User: The target is HicB, the antitoxin of a type II toxin-antitoxin system from Gammaproteobacteria, and the binder is a nanobody.

Target sequence: MDIQFPAVFEPQEPSGFFVRFVDIPEAITQGEDRIECEYNGAEVLSLILEEYFETEREIPRPSANVKNAHYIAPDAEIQAALLNRWAKNNLPSNGHVVIAPPPTTKECFTKAGQAMATG

Starting design: QVQLVESGGGSVQAGGSLRLSCAASGQKRRLGSMGWFRQAPGKEREGVAALDTSDGSTYYADSVKGRFTVSLDNAKNTVYLQMNSLKPEDTALYYCAASYSGNLRGIREPLFAYWGQGTQVTVSA

Structure prediction before any mutation:
């Protein structure tokens, strides 16, 4: 099962689309067609989510049922880190879940970053 | 997190020149595009100039072509806007903007995710 975030593809002149993630405002890119937009979208989404993990920002869950959205998954290592983070957020709200995402997300980020760097 | 710091704004007489600078820091990897936007009182913000950092392609608003030059110093992660033959109509708050996305096709404000605080440029008649 893939974790996917909704992106809106907005036409631009003379051709192509801006790609905007509804829940992740810094995740912005573009492409000429759907395939390029999905590829660039996944790349920028993964990059920005990695930044959110490193700065310990709250990560919103994907909005459901966004009309005319393209649902795009980040890298597999980022998805694993999201699942772990959100599982901890279901604990009682005394601050522990929000404050202490496990350090094991470091391993996820390292693998994703290394793979892209050696490409 | 990406931070953009503008400098070089000020007051100048019509016909004069100014050079704006925008230093980028905090990026996780090289920014794909950088640019300049401006907003005059009572007007919508408009694109002025932009640069694709991968191949150095530049784009200009028609109103500034031949007078303004955008350039990049990769070593300093700093984009410049050289503004010559300034007119009173160039008076505005000038914003630096950046994106991780490259492949610019023009000055496309929606592409830019990171913004500076702005630097004022005032051109007296």
């Amino acid at each position: 099962m893939d974790i996917q975030f909704p992106a809106v593809f907005e036409p631009q002149e003379p051709s192509g689309f801006f790609v905007r993630f509804v829940d992740i405002p810094e995740a912005i890119t573009q492409g000429e067609d759907r395939i390029e937009c999905e590829y660039n979208g996944a790349e920028v989404l993964s990059l920005i989510l990695e930044e959110y993990f490193e700065t310990e920002r709250e990560i919103p869950r994907p909005s459901a049922n966004v009309k005319n959205a393209h649902y795009i998954a980040p890298d597999a290592e980022i998805q694993a880190a999201l699942l772990n983070r959100w599982a901890k957020n279901n604990l009682p709200s005394n601050g522990h879940v929000v404050i202490a995402p496990p350090p094991t997300t470091k391993e996820c980020f390292t693998k994703a970053g290394q793979a892209m760097a050696t490409g | 997190q990406v931070q953009l710091v503008e400098s070089g704004g000020g007051s100048v007489q019509a016909g004069g020149s100014l050079r704006l600078s925008c230093a980028a820091s905090g990026q996780k990897r090289r920014l794909g595009s950088m640019g300049w936007f401006r907003q005059a009182p009572g007007k919508e913000r408009e694109g002025v100039a932009a640069l694709d950092t991968s191949d150095g392609s530049t784009y200009y608003a028609d109103s500034v072509k031949g007078r303004f030059t955008v350039s990049l110093d990769n070593a300093k992660n700093t984009v410049y806007l050289q503004m010559n033959s300034l007119k009173p109509e160039d008076t505005a708050l000038y914003y630096c903007a950046a994106s991780y996305s490259g492949n610019l096709r023009g000055i496309r404000e929606p592409l830019f995710a990171y913004w500076g605080q702005g630097t004022q440029v005032t051109v007296s008649a």

How does the nanobody sit?

Expert: All structures and binding outcomes here are computed, and none has been measured. Numbering is sequential along each chain rather than by an antibody scheme.

The binder's CDR1 meets an acidic helix, where Lys28 pairs with target Glu54 and Arg29 with Glu43. In CDR3, Tyr100 lies against that helix's Leu47 and Ile48, while residues 101 to 103 hydrogen-bond to the target strand at Thr29 and Gln30. Binder Arg105 pairs with Glu32, residues 108, 110 and 111 gather around target Phe18, and Ala113 rests on Glu26 and Ile28.

User: What does K28R do in CDR1?

Expert: Predicted binding is stronger, and this design becomes the running best. Lys28 forms a salt bridge with target Glu54. Arg28 loses that bridge but lies against both Glu51 and Glu54 and makes a backbone hydrogen bond to Glu51. A closer fit along the helix may explain the gain.

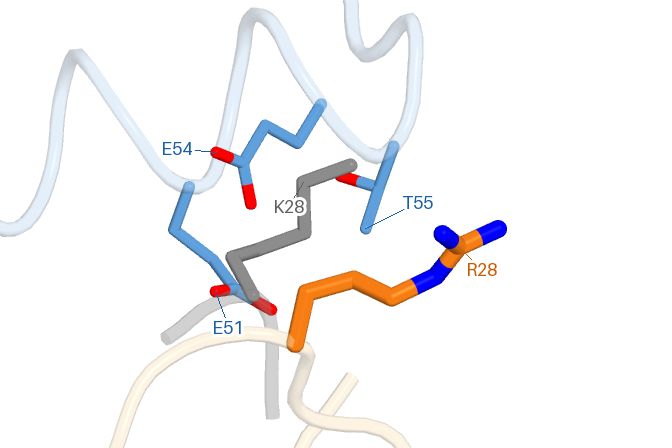
K28R near target Glu51, Glu54 and Thr55, with the old binder overlaid on the new pose, the old side chain gray, the new one orange and target residues blue. In every panel, a dashed line is a polar contact in that particular model; only those that persist from model to model count as bonds in the text.

User: What about Y100T in CDR3?

Expert: Computed binding goes down sharply. In the running best, Tyr100 packs against target Ile48 and Glu51 and hydrogen-bonds to Glu51. Threonine only grazes Ile28, Val44 and Ile48, so it is probably too short to fill this largely hydrophobic site. New contacts elsewhere, including a salt bridge from binder Arg28 to Glu50, do not compensate.

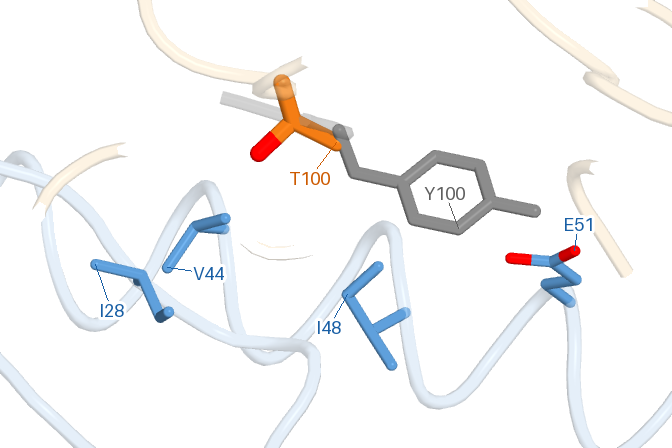
Y100T with target Ile28, Val44, Ile48 and Glu51.

User: And N103L, further along that loop?

Expert: It comes out far behind in the prediction. Leucine keeps the backbone hydrogen bond that Asn103 makes to target Gln30, but binder Ser101 loses its bond to Thr29. Asparagine's polar amide may help hold this stretch against the strand.

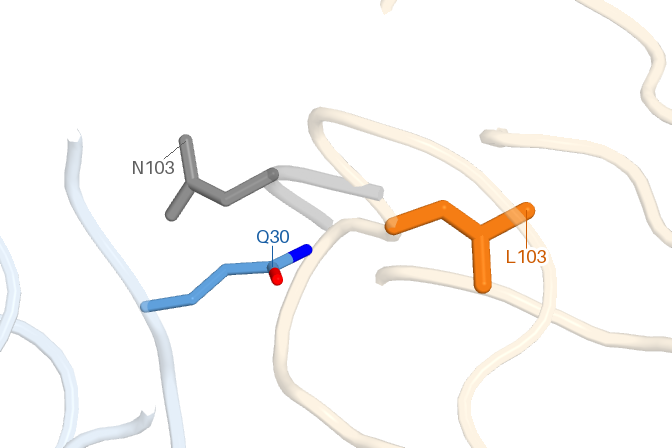
N103L beside target Gln30, with the old binder overlaid on the new pose.

User: How does L111Q fare?

Expert: It is expected to reduce affinity. Leu111 nestles against target Phe18, Thr29 and Gln30, whereas glutamine touches only Phe18, and binder Arg108 loses a hydrogen bond to Gln12. A branched, nonpolar side chain seems to fill this spot better.

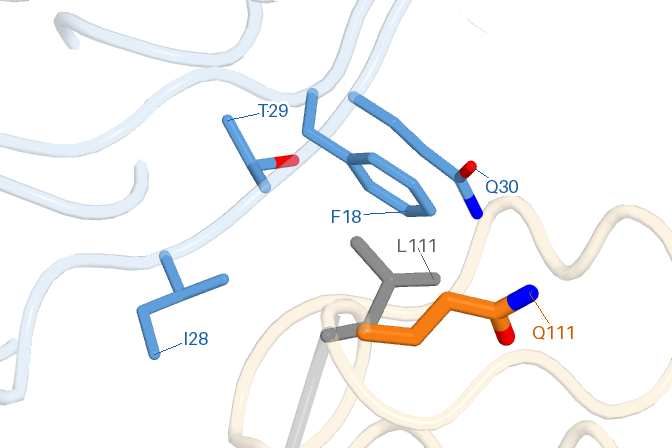
L111Q with target Phe18, Ile28, Thr29 and Gln30.

User: What happens next door with P110V?

Expert: Predicted binding is much weaker. Proline and valine both lean on target Phe18, and binder Arg28 even gains a salt bridge to Glu50, so the contacts do not explain the drop. Valine may favor a different loop shape.

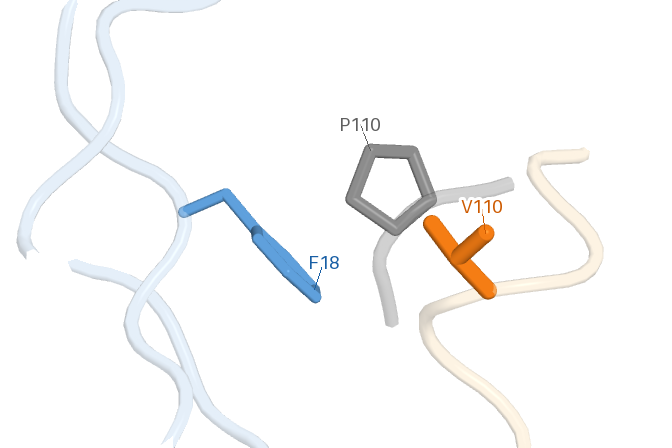
P110V beside target Phe18.

User: What if N103S and R105N are made together?

Expert: The pair is predicted to destabilize the complex substantially. Ser103 keeps the backbone bond to target Gln30, but Arg105's salt bridge, to Glu36 in the running best, disappears, and Asn105 finds no lasting partner. Binder Arg108 also loses its bond to the Glu13 backbone. Removing a positive charge from an acidic patch is a plausible cause, though the two effects cannot be separated.

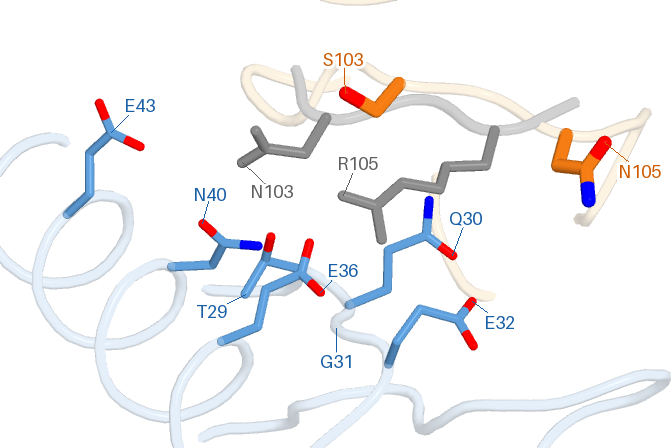
N103S and R105N with target Thr29, Gln30, Glu32, Glu36, Asn40 and Glu43.

User: What does P110I do?

Expert: Computed binding goes down, though less than with valine. Isoleucine preserves proline's contact with target Phe18, and the bridge from binder Arg28 to Glu50 appears again, so the contacts give no clear reason. Both replacements branch right next to the backbone, which this loop may accommodate poorly.

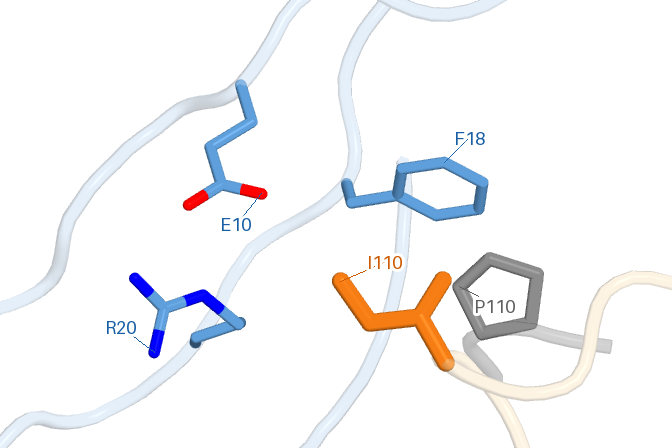
P110I with target Glu10, Phe18 and Arg20.

User: And A113P, near the end of CDR3?

Expert: This design comes out ahead in the prediction and takes over as the running best. With Arg28 in place, Ala113 touches only target Glu26, while proline reaches both Glu26 and Ile28. Its ring adds nonpolar surface against the isoleucine and may also steady the loop.

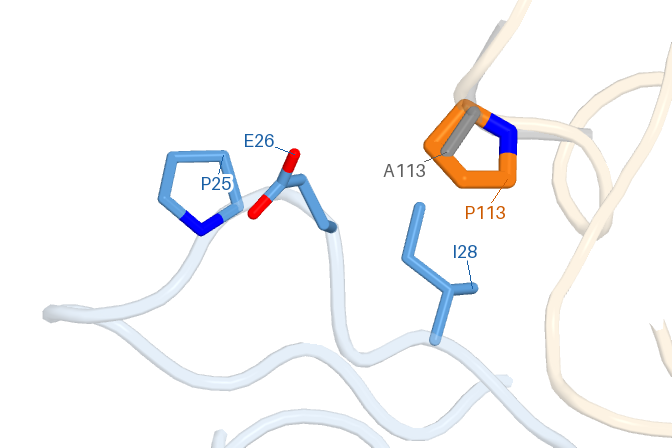
A113P with target Pro25, Glu26 and Ile28.

User: How does N103L behave with Pro113 present?

Expert: It is again expected to reduce affinity greatly. The backbone bond to target Gln30 is lost, leucine only brushes that residue, and the binder shifts. Binder Tyr100 and Leu104 pick up contacts and Arg28 pairs with Glu50, but Arg29 loses its own bridge to Glu50 and Arg28 its backbone bond to Glu51. Leucine thus seems to disturb the fit on both backgrounds.

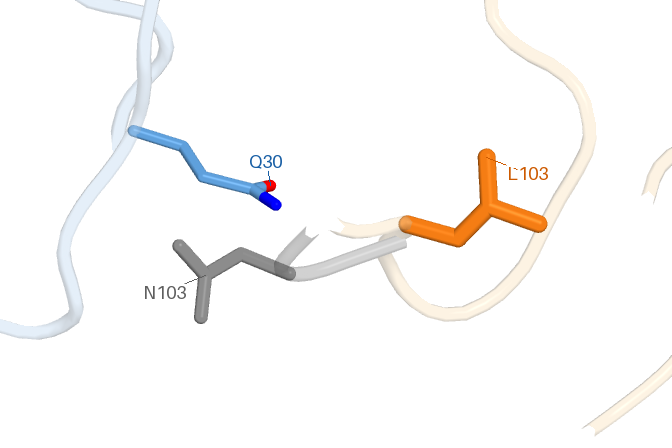
N103L on the Pro113 background near target Gln30, with the old binder overlaid on the new pose.

User: Back in CDR1, what about R28Q?

Expert: Predicted binding is essentially unchanged, so Arg28 stays. Glutamine keeps the backbone bond to target Glu51 and the packing on Glu54, while trading contact with Thr55 for Glu51. This suggests that a positive charge is not essential here.

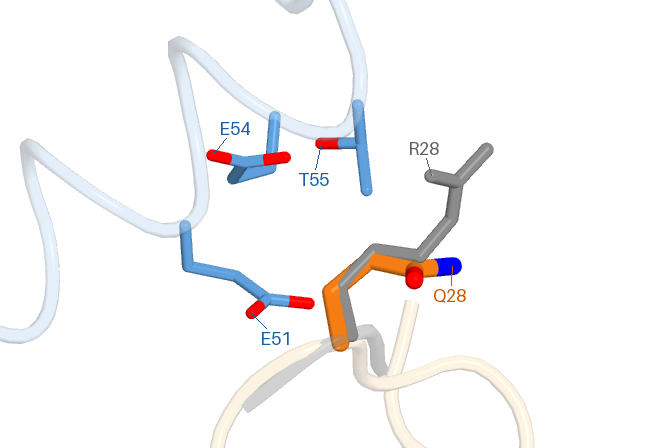
R28Q with target Glu51, Glu54 and Thr55.

User: What comes of combining M34L in CDR1 with Y100R?

Expert: The combination falls behind in the prediction. Neither methionine nor leucine at 34 makes lasting contact with the target. Arg100 still touches target Ile48 and replaces tyrosine's packing and hydrogen bond at Glu51 with a salt bridge, but binder Arg28 and Arg29 lose their backbone bonds to Glu51. Arginine may be a poor substitute for the ring, although an indirect effect of M34L cannot be excluded.

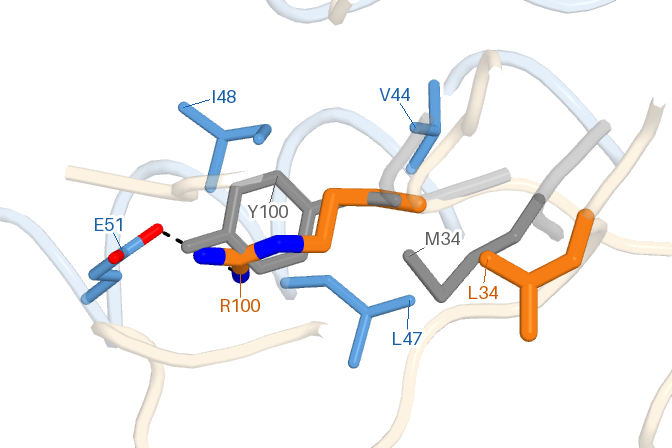
The M34L and Y100R design around target Val44, Leu47, Ile48 and Glu51.

User: And P113E?

Expert: Computed binding drops steeply. Pro113 sits against target Glu26 and Ile28, but with glutamate the prediction gives no reliable placement, so new contacts cannot be described. A negative charge beside Glu26 and a hydrophobic residue is a likely mismatch.

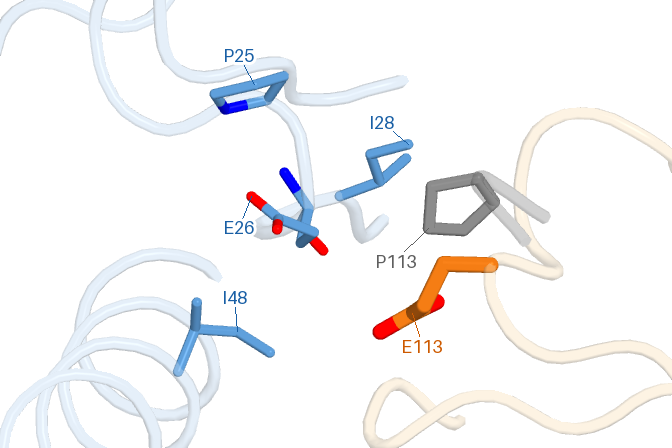
P113E with target Pro25, Glu26, Ile28 and Ile48.

User: What does reversing a charge with R108D do?

Expert: The design comes out about level in the prediction, and Arg108 is retained. Aspartate gives up arginine's hydrogen bonds to target Gln12 and the Glu13 backbone but still touches Phe18. Those bonds apparently contribute little overall, perhaps because water competes for them.

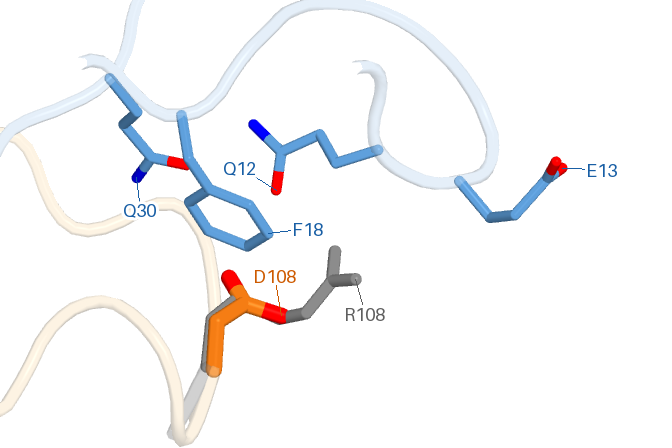
R108D with target Gln12, Glu13, Phe18 and Gln30.

User: How about R29K together with P110E?

Expert: The pair is predicted to stabilize the complex, making this the running best. Lys29 keeps arginine's salt bridge to target Glu50 and backbone bond to Glu51, but loses the contacts with Glu54. Glu110 rests on Phe18 as proline does. These contacts do not explain the gain, and neither substitution can be credited alone. Evidently, position 110 can do without proline in this setting.

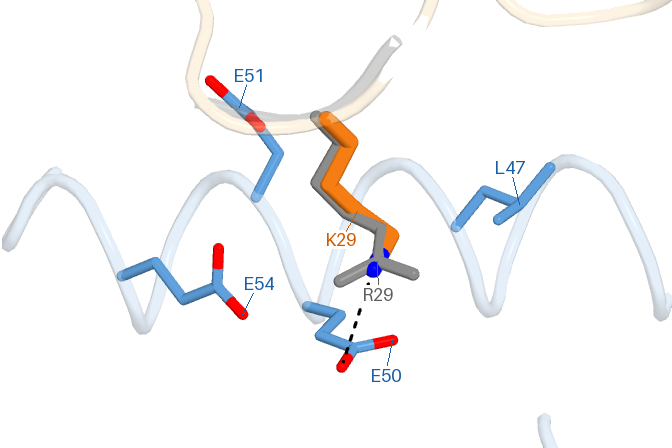
R29K, from the R29K and P110E design, with target Leu47, Glu50, Glu51 and Glu54.

User: What does Y100F do?

Expert: It is expected to enhance affinity and is carried forward. Phenylalanine lacks tyrosine's hydrogen bond to target Glu51 but still packs against Ile48 and Glu51. Alongside the threonine and arginine designs, this suggests that the ring is what matters, and that the hydroxyl may not repay the cost of leaving water.

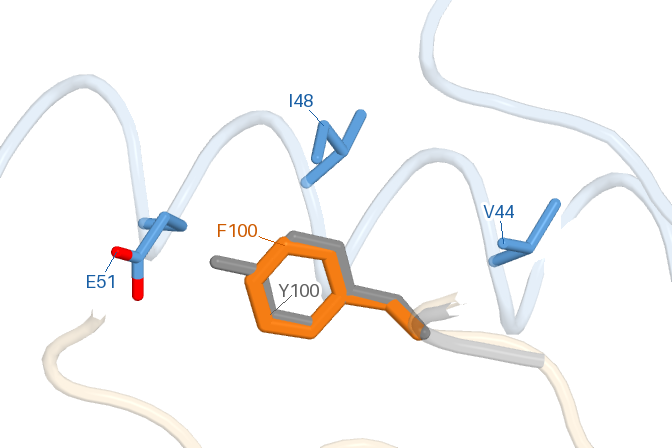
Y100F with target Val44, Ile48 and Glu51.

User: Which design is best overall?

Expert: The one carrying K28R, R29K, Y100F, P110E and A113P. Its predicted binding is much stronger than the starting design's, and its interface is modelled with confidence.

Final design: QVQLVESGGGSVQAGGSLRLSCAASGQRKRLGSMGWFRQAPGKEREGVAALDTSDGSTYYADSVKGRFTVSLDNAKNTVYLQMNSLKPEDTALYYCAASFSGNLRGIREELFPYWGQGTQVTVSA

In this complex, Lys29 pairs with both target Glu50 and Glu54, Asn103 also hydrogen-bonds to Thr29, and Glu110 makes a backbone hydrogen bond to Arg20.

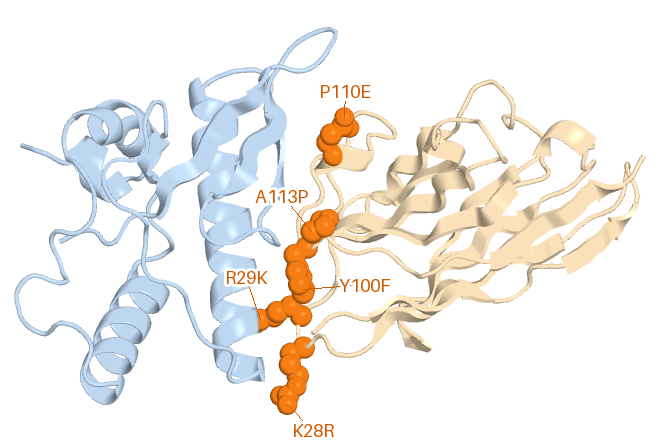
The whole final complex, with the target pale blue, the binder pale orange and the side chains that differ from the start as orange spheres.

User: So what does this target want from a binder?

Expert: The predictions favor nonpolar packing in CDR3: phenylalanine at 100 against target Ile48, leucine at 111 against Phe18, Thr29 and Gln30, and proline at 113 against Glu26 and Ile28. They also favor asparagine at 103 along the strand, and probably arginine at 105, which pairs with Glu32 and Glu36.

Along the acidic helix, the modelled preference is for arginine or glutamine at 28, with a basic residue at 29 beside it. Position 108 tolerates even a reversed charge, and glutamate at 110 is supported only together with Lys29.

The predictions argue against threonine and probably arginine at 100, leucine at 103, valine or isoleucine at 110, glutamine at 111 and glutamate at 113.